# Nanobody Variants Against a Putative 2',5' RNA Ligase

The target was a putative 2',5' RNA ligase family protein from Acaryochloris.

Target sequence: MDRYFLALLPPEDIQEEVCCIQQKFAEQYQSCKALNSPPHITLQPPFDWPPDASTAHPPITALIQGLTAWAHSLQPWPVQLSGFNVFEPRVIYIHVQPTPALLALQTQLQHYCATVWDIRDTRLQSRSFIPHMTVAFRDLTRANFYASWPHFQDRPFEHHFIASCLTLLKHNGQRWETFSQAIFGA

Starting nanobody, numbered sequentially along its chain: QLQLQESGPGLVKPSETLSLTCTVSGGSISDGIYLWSWIRQPPGKGLEWIGHIPFIGVTKYNPSLKNRVTISVDTSKNQFSLKLSSVTAADTAVYYCARYDVMKSEYDSRGQGTLVTVSS

Modelled complex:
């Protein structure tokens, strides 16, 4: 099974700044897992897809075509990044302003994925969507979480950008790579 | 202005196959945000969803009917169809084709409906 997820990626200059923060966590707190993907805001968590050799399941190119058509009905909008927050005791992230447009996008994408492609995520059925851009998780120990968080709690981080495309990422066995992008309509 | 028109025999014998076609005009069946749906209303009862087919994606059927139902699409004719096998008097109903808008989570167009009677 191939693995994919769907996300919004910030522009290159913001990605570079976030990568520097992620690199500090790897160097100072041995938390490296955030570096296995580009900086992103997850909209559809990872899902499995059969390799193209399966004739019983639509190929990944069909999903790409469907996402392209789906995204064309949407418009670009601003995304606000503002400071840091936590999912205690394991995740430190950049706060993403949960605007009505962003929350609606996530809801519509989840509905589209579930209804048209039978992509199911039982975890999202039980939890609210909290948009975020992770800088440390999973391999951040409880001790290192509490050692690092006071340095970020009041640290300023202020950026905005225009979300203009939906990015499909594919796991290559080691890390997540951009696989395709669906451009939002004008 | 999108229009959907049901067509097919109004009378079907028991144990035979009910076959209906929906012709789509004023829009394209190949539009990827829609589910092309069949719904029926038996006399004196509520609406019952039969199933739907997206242009690309996964076809789904009502579990109570799924062993007897086939929904298919013909993009060259801008049509989609319903076949319901092994019919009985319980399958007598007004049959509607409909378009479900996945973005709005609602049906936004429905045909006028066609009565199909299952009788000897």
């Amino acid at each position: 099974m191939d693995r994919y997820f769907l996300a919004l990626l910030p522009p290159e200059d913001i990605q570079e700044e976030v990568c520097c923060i992620q690199q500090k966590f790897a160097e100072q707190y041995q938390s490296c897992k955030a570096l296995n993907s580009p900086p992103h805001i997850t909209l559809q968590p990872p899902f499995d897809w059969p390799p193209d050799a399966s004739t019983a399941h639509p190929p990944i190119t069909a999903l790409i075509q469907g996402l392209t058509a789906w995204a064309h009905s949407l418009q670009p909008w601003p995304v606000q990044l503002s400071g840091f927050n936590v999912f205690e005791p394991r995740v430190i992230y950049i706060h993403v302003q949960p605007t009505p447009a962003l929350l609606a996008l996530q809801t519509q994408l989840q509905h589209y994925c579930a209804t048209v492609w039978d992509i199911r995520d039982t975890r999202l059925q039980s939890r609210s969507f909290i948009p975020h851009m992770t800088v440390a998780f999973r391999d951040l120990t409880r001790a290192n979480f509490y050692a690092s968080w006071p340095h970020f709690q009041d640290r300023p981080f202020e950026h905005h950008f225009i979300a203009s495309c939906l990015t499909l990422l594919k796991h290559n066995g080691q890390r997540w790579e951009t696989f395709s992008q669906a451009i939002f309509g004008a | 202005q999108l229009q959907l028109q049901e067509s097919g025999p109004g009378l079907v014998k028991p144990s035979e196959t009910l076959s209906l076609t929906c012709t789509v005009s004023g829009g394209s069946i190949s539009d990827g945000i829609y589910l092309w749906s069949w719904i029926r209303q038996p006399p004196g009862k509520g609406l019952e969803w039969i199933g739907h087919i997206p242009f690309i994606g996964v076809t789904k059927y009502n579990p109570s009917l799924k062993n007897r139902v086939t929904i298919s699409v013909d993009t060259s004719k801008n049509q989609f169809s319903l076949k319901l096998s092994s019919v009985t008097a319980a399958d007598t109903a007004v049959y509607y084709c409909a378009r479900y808008d996945v973005m709005k989570s609602e049906y936004d167009s429905r045909g006028q409906g066609t009565l199909v009677t299952v009788s000897s």

All structures and effects on binding described here were predicted computationally, not measured.

## Position 57 in CDR2

The first design carried G57V, and its modelled interface deteriorated sharply relative to the start. The binder's Gly57 had only grazed target Pro58, Val116 and Trp117, and with valine there the nanobody could not be placed reliably. Glycine fits tight spaces and adopts backbone angles unfavorable to other residues, so either property may have mattered.

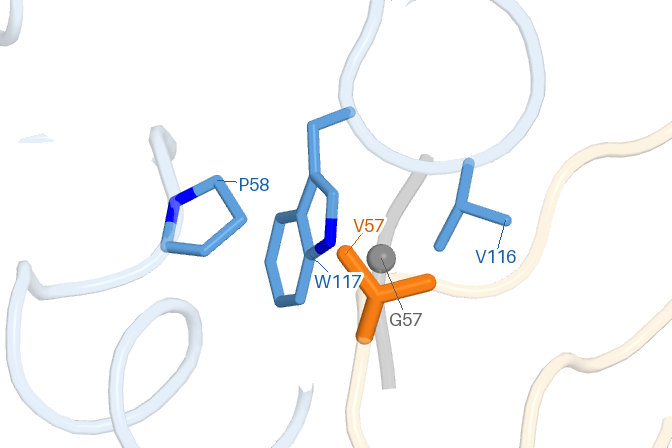
G57V beside target Pro58, Val116 and Trp117, with the old side chain in gray, the new in orange and target residues in blue. Only one of the repeated predictions is pictured each time, with dashes for its possible hydrogen bonds; a bond that most other predictions lack is treated as absent in the text.

G57A, also made from the starting design, likewise caused a large deterioration and left the binding mode uncertain. Alanine adds just a methyl group, which suggested that the problem went beyond valine's branching: this position may tolerate no side chain.

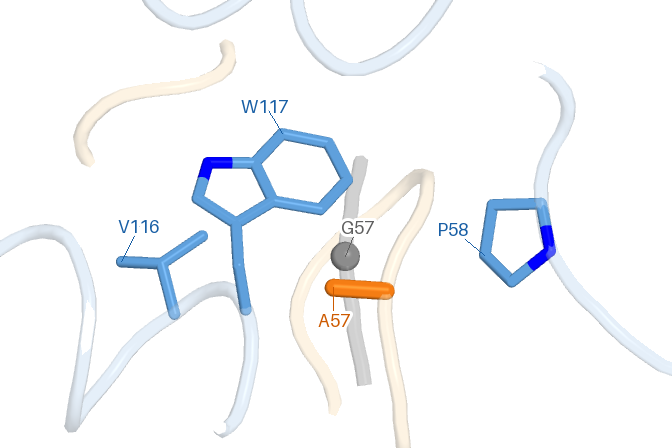
G57A beside target Pro58, Val116 and Trp117.

## CDR3 and CDR1 against the target helices

With Y100N in CDR3, the modelled interface deteriorated, and the starting design remained the current lead. The binder's Tyr100 had made only glancing contact with His111 on a target helix, while the variant had no dependable pose. Asparagine may have been too short to reach that helix, although so light a contact did not fully explain the loss.

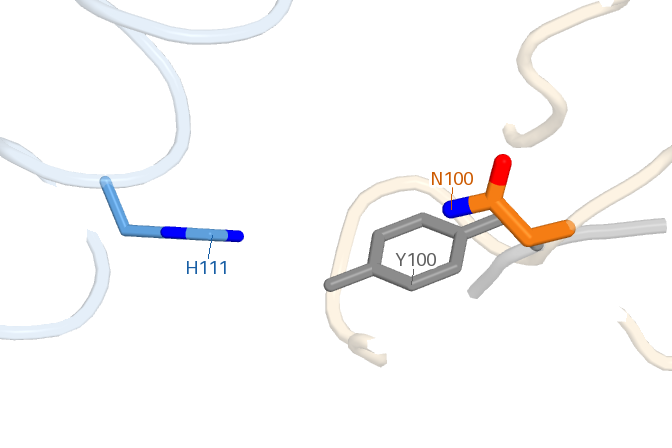
Y100N near target His111.

G32Y in CDR1 improved the modelled interface, and this design became the current lead. The binder's Gly32 had scarcely reached target Tyr112, whereas the new tyrosine lay against the helical target residues Gln65 and Ala69. Its broad ring probably covered surface that glycine had left open.

Elsewhere, binder Leu35 gained packing against target Val116, binder Tyr100 settled against target His111, and binder His52 formed a hydrogen bond to the backbone of target Thr115. Binder Ile56 lost its packing against target Gln65.

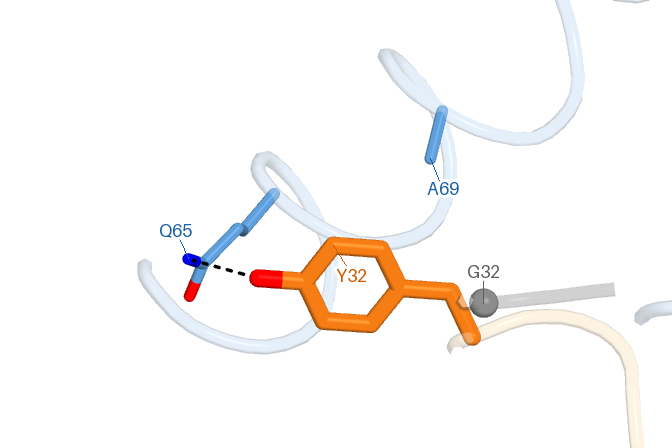
G32Y with target Gln65 and Ala69.

## CDR1 and CDR2 around target residues 115 to 118

The modelled interface was essentially unchanged by K60H in CDR2, so the mutation was not kept. The binder's Lys60 had formed a salt bridge with Asp118 in a target loop, while lying near the like charge of target Arg120. The variant adopted a different pose, in which histidine hydrogen-bonded to target Tyr112 and rested against target Val116 and Trp117. These contacts may have offset the lost salt bridge, so the tie did not show that the two side chains were interchangeable.

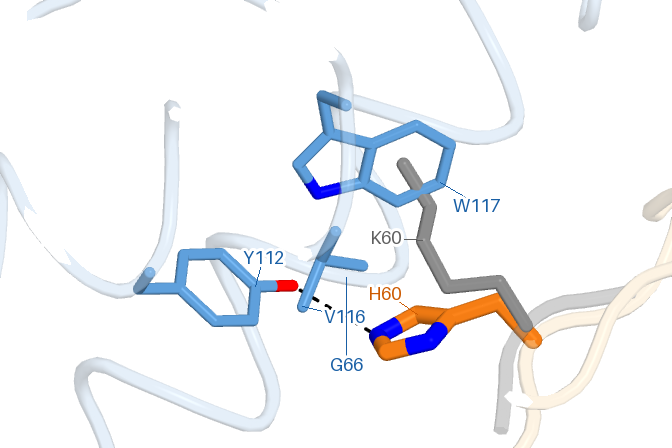
K60H with target Gly66, Tyr112, Val116 and Trp117, the old binder superimposed on the new pose.

L35N in CDR1 made the modelled interface deteriorate severely. The binder's Leu35 had rested against Thr115 and Val116 near the end of a target helix, and no convincing complex emerged with asparagine. A likely reason was the cost of stripping water from a polar amide to set it against a largely nonpolar patch.

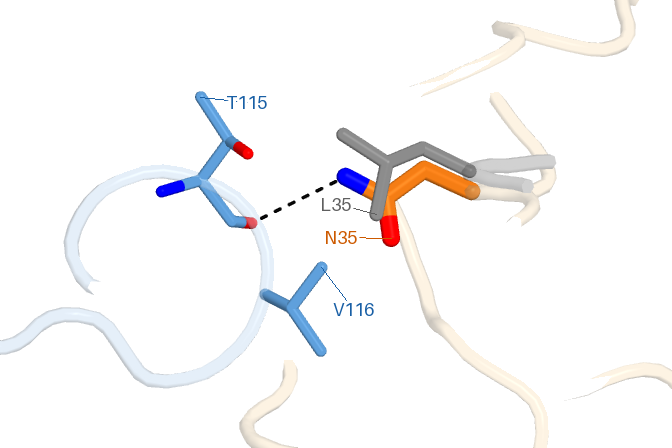
L35N next to target Thr115 and Val116.

A steep deterioration also followed P54V in CDR2. The binder's Pro54 had sat against target Val116, but the variant's placement was unresolved. Since valine is also nonpolar, the loss may have reflected proline's particular shape or its restraint of the loop backbone.

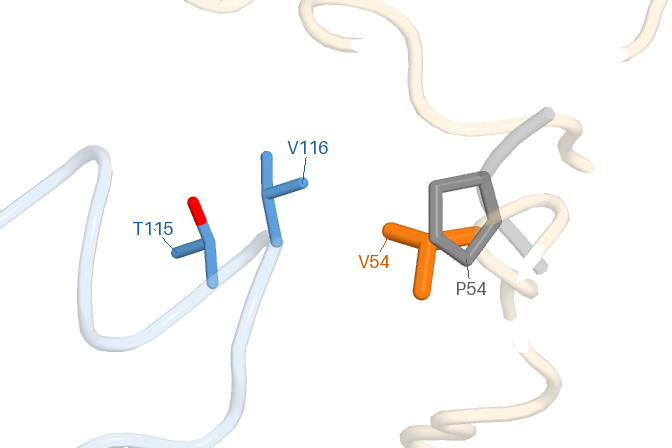
P54V next to target Thr115 and Val116.

In the K60Y design, the modelled interface deteriorated greatly. Tyrosine could not reproduce the salt bridge from binder Lys60 to target Asp118, and no trustworthy pose was found. Loss of charge alone was an incomplete explanation, because the usually neutral histidine had been tolerated. Perhaps the larger ring suited neither the original pose nor the alternative one.

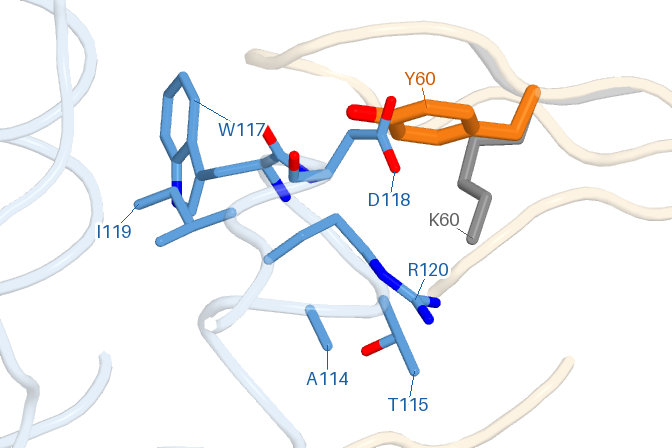
K60Y superimposed on the earlier design's pose, with target residues including Ala114, Asp118 and Arg120.

H52T, another CDR2 mutation, brought a large deterioration of the modelled interface. The binder's His52 had hydrogen-bonded to the backbone of target Thr115, whereas the threonine variant could not be positioned with confidence. Threonine also forms hydrogen bonds, but its hydroxyl probably lacked the reach.

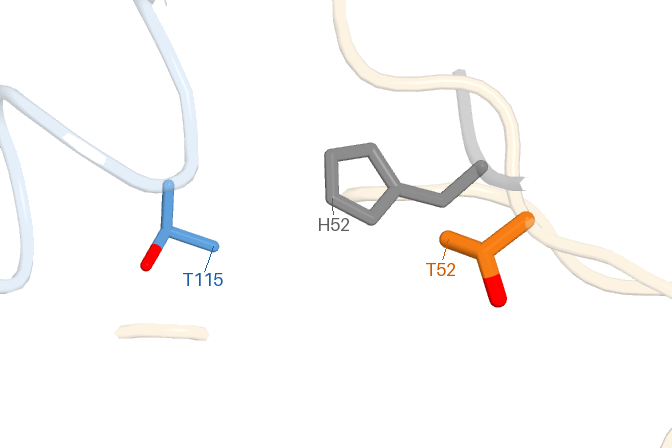
H52T near target Thr115.

With G57Q, the modelled interface deteriorated drastically, leaving the G32Y design as the current lead. The light contacts of binder Gly57 with target Pro58, Val116 and Trp117 gave way to an uncertain pose. Small, branched and flexible polar side chains had now all fared badly, pointing to a need for glycine itself.

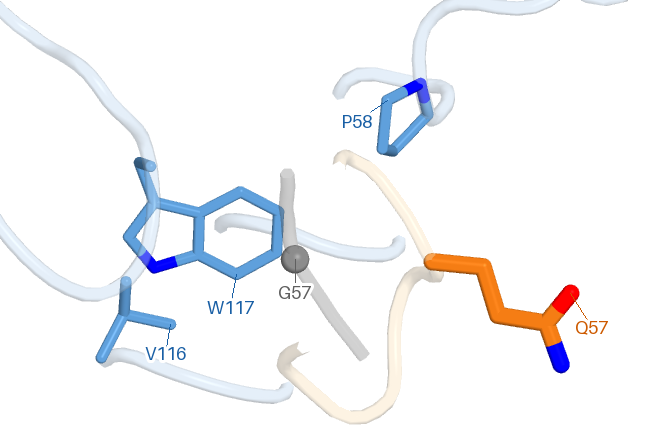
G57Q superimposed on the earlier design's pose, with target Pro58, Val116 and Trp117.

## Position 58 in CDR2

V58I improved the modelled interface and joined G32Y in the current lead. Like the valine before it, binder Ile58 lay against target Pro58 and Trp117 and shared a main-chain hydrogen bond with target Val116. Binder residues 58 and 60 both lost packing against target Asp118, as did binder Leu35 against target Thr115. The gain therefore had no obvious new contact behind it, although isoleucine's extra carbon may have filled the nonpolar site more snugly.

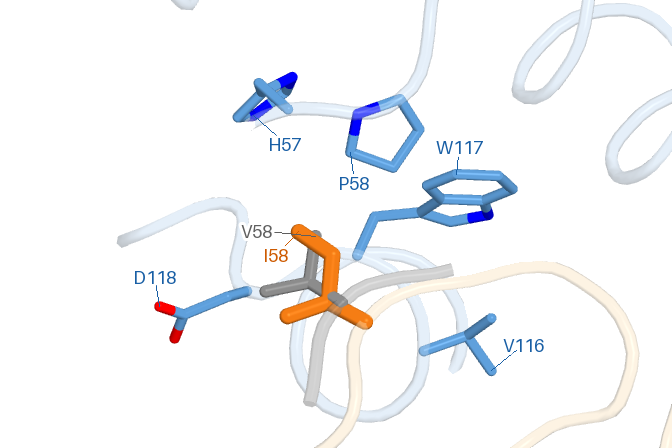
V58I among target His57, Pro58, Val116, Trp117 and Asp118.

When I58Y was made at the same position, the modelled interface deteriorated sharply, and isoleucine was retained. The tyrosine kept isoleucine's contacts, added packing against target His57 and Asp118, and hydrogen-bonded to that histidine. Binder Lys60 also regained its packing against target Asp118. These contacts did not explain the outcome, a reminder that touching more residues need not mean fitting better.

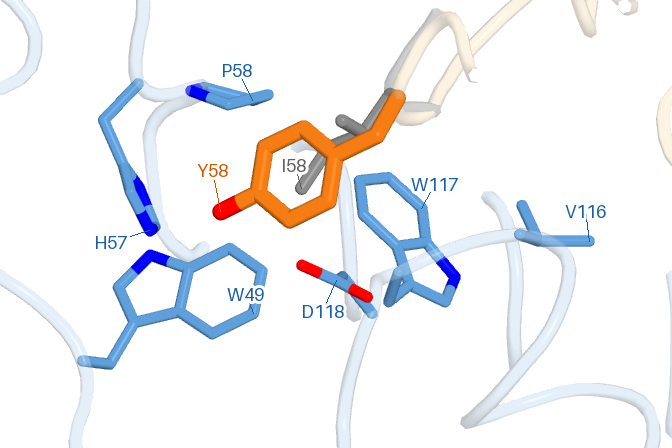
I58Y among target Trp49, His57, Pro58, Val116, Trp117 and Asp118.

## The helical surface facing CDR1 and CDR3

L35V in CDR1 produced a large improvement in the modelled interface and was carried forward. By this stage binder Leu35 only brushed target Thr115 and Val116, whereas valine nestled against both. Being compact yet nonpolar, unlike asparagine, it may have let the nanobody sit closer to the helix.

The effects spread across the interface. Binder Tyr32 gained a backbone hydrogen bond with target Tyr112 and packing against target Trp117, while binder Ile56 shifted from target Ala62 to target Pro58. Target Val116 lost both its main-chain hydrogen bond with binder Ile58 and its packing with binder Val102.

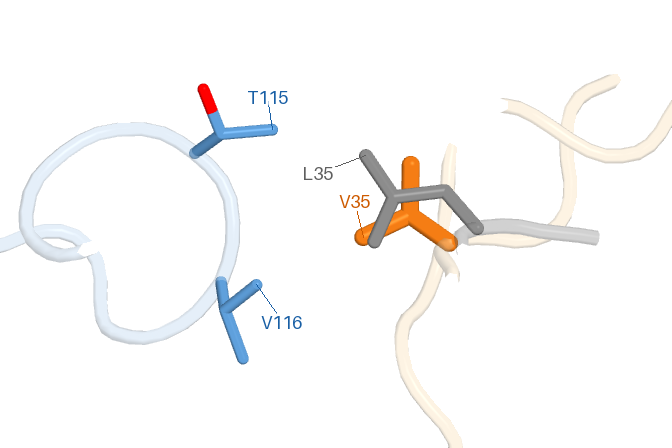
L35V beside target Thr115 and Val116.

S105H in CDR3 left the modelled interface about the same and was not adopted. Binder Ser105 had hydrogen-bonded to target His111 at the start but hardly met it in the current lead. Histidine made fuller contact with that residue without evident benefit, suggesting that this position contributed little.

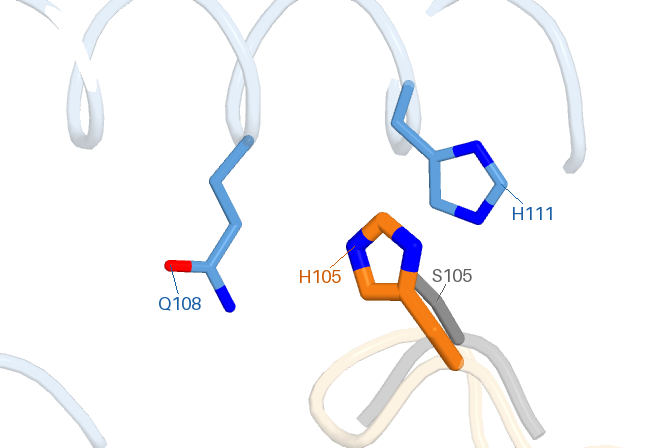
S105H near target Gln108 and His111.

The modelled interface deteriorated with Y32R in CDR1, so tyrosine stayed. Binder Tyr32 had lain against target Gln65, Gly66, Ala69 and Trp117, with hydrogen bonds to target Gln65 and Tyr112. Arginine kept only the Ala69 contact, probably because a flexible, charged chain covered this surface less well than a ring. Contacts shifted elsewhere too, including a restored main-chain bond between binder Ile58 and target Val116, but evidently did not compensate.

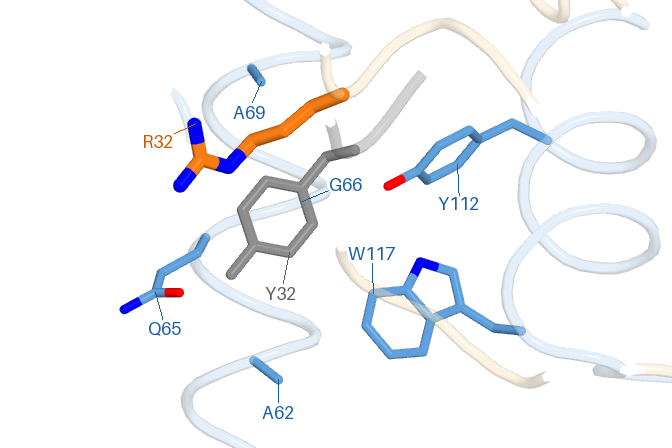
Y32R with target Ala62, Gln65, Gly66, Ala69, Tyr112 and Trp117.

## The interface as a whole

The best design combined G32Y, L35V and V58I. Its modelled interface was greatly improved over the start and was predicted with confidence.

Final sequence: QLQLQESGPGLVKPSETLSLTCTVSGGSISDYIYVWSWIRQPPGKGLEWIGHIPFIGITKYNPSLKNRVTISVDTSKNQFSLKLSSVTAADTAVYYCARYDVMKSEYDSRGQGTLVTVSS

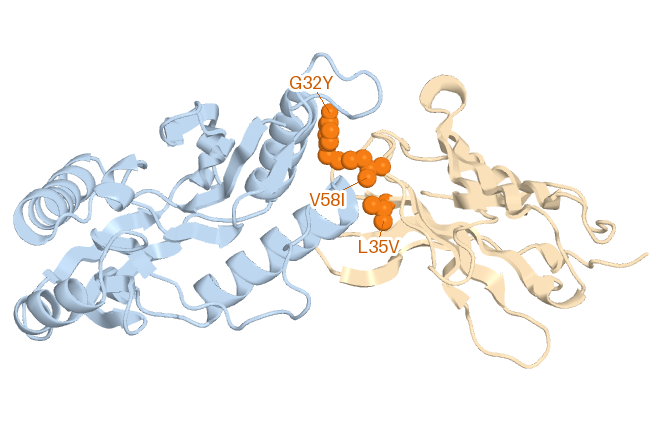
The final complex, with the target in pale blue, the binder in pale orange and side chains that differ from the start as orange spheres.

The predictions favored a binder that covered the target's helical surface with closely fitted, mostly nonpolar side chains. In CDR1, this meant tyrosine at 32 for packing and hydrogen bonding, and a compact valine at 35 against target Thr115 and Val116. In CDR2, it meant proline at 54, glycine at 57 and isoleucine at 58, the last sharing target Pro58 and Trp117 with binder Ile56. Polar anchors came from binder His52, bonded to the backbone of target Thr115, and binder Lys60, which reached target Asp118 and the backbone of target Ala114.

In CDR3, the predictions preferred tyrosine at 100, against target His111 and Thr115, and were indifferent between serine and histidine at 105. Binder Val102 covered target His111, Tyr112 and Thr115, and binder Met103 covered target Trp70 and Leu74, although neither was varied.

The binder changes that the predictions disfavored were adding a side chain at 57, placing tyrosine at 58 or 60, and introducing asparagine at 35 or 100, threonine at 52, valine at 54 or arginine at 32.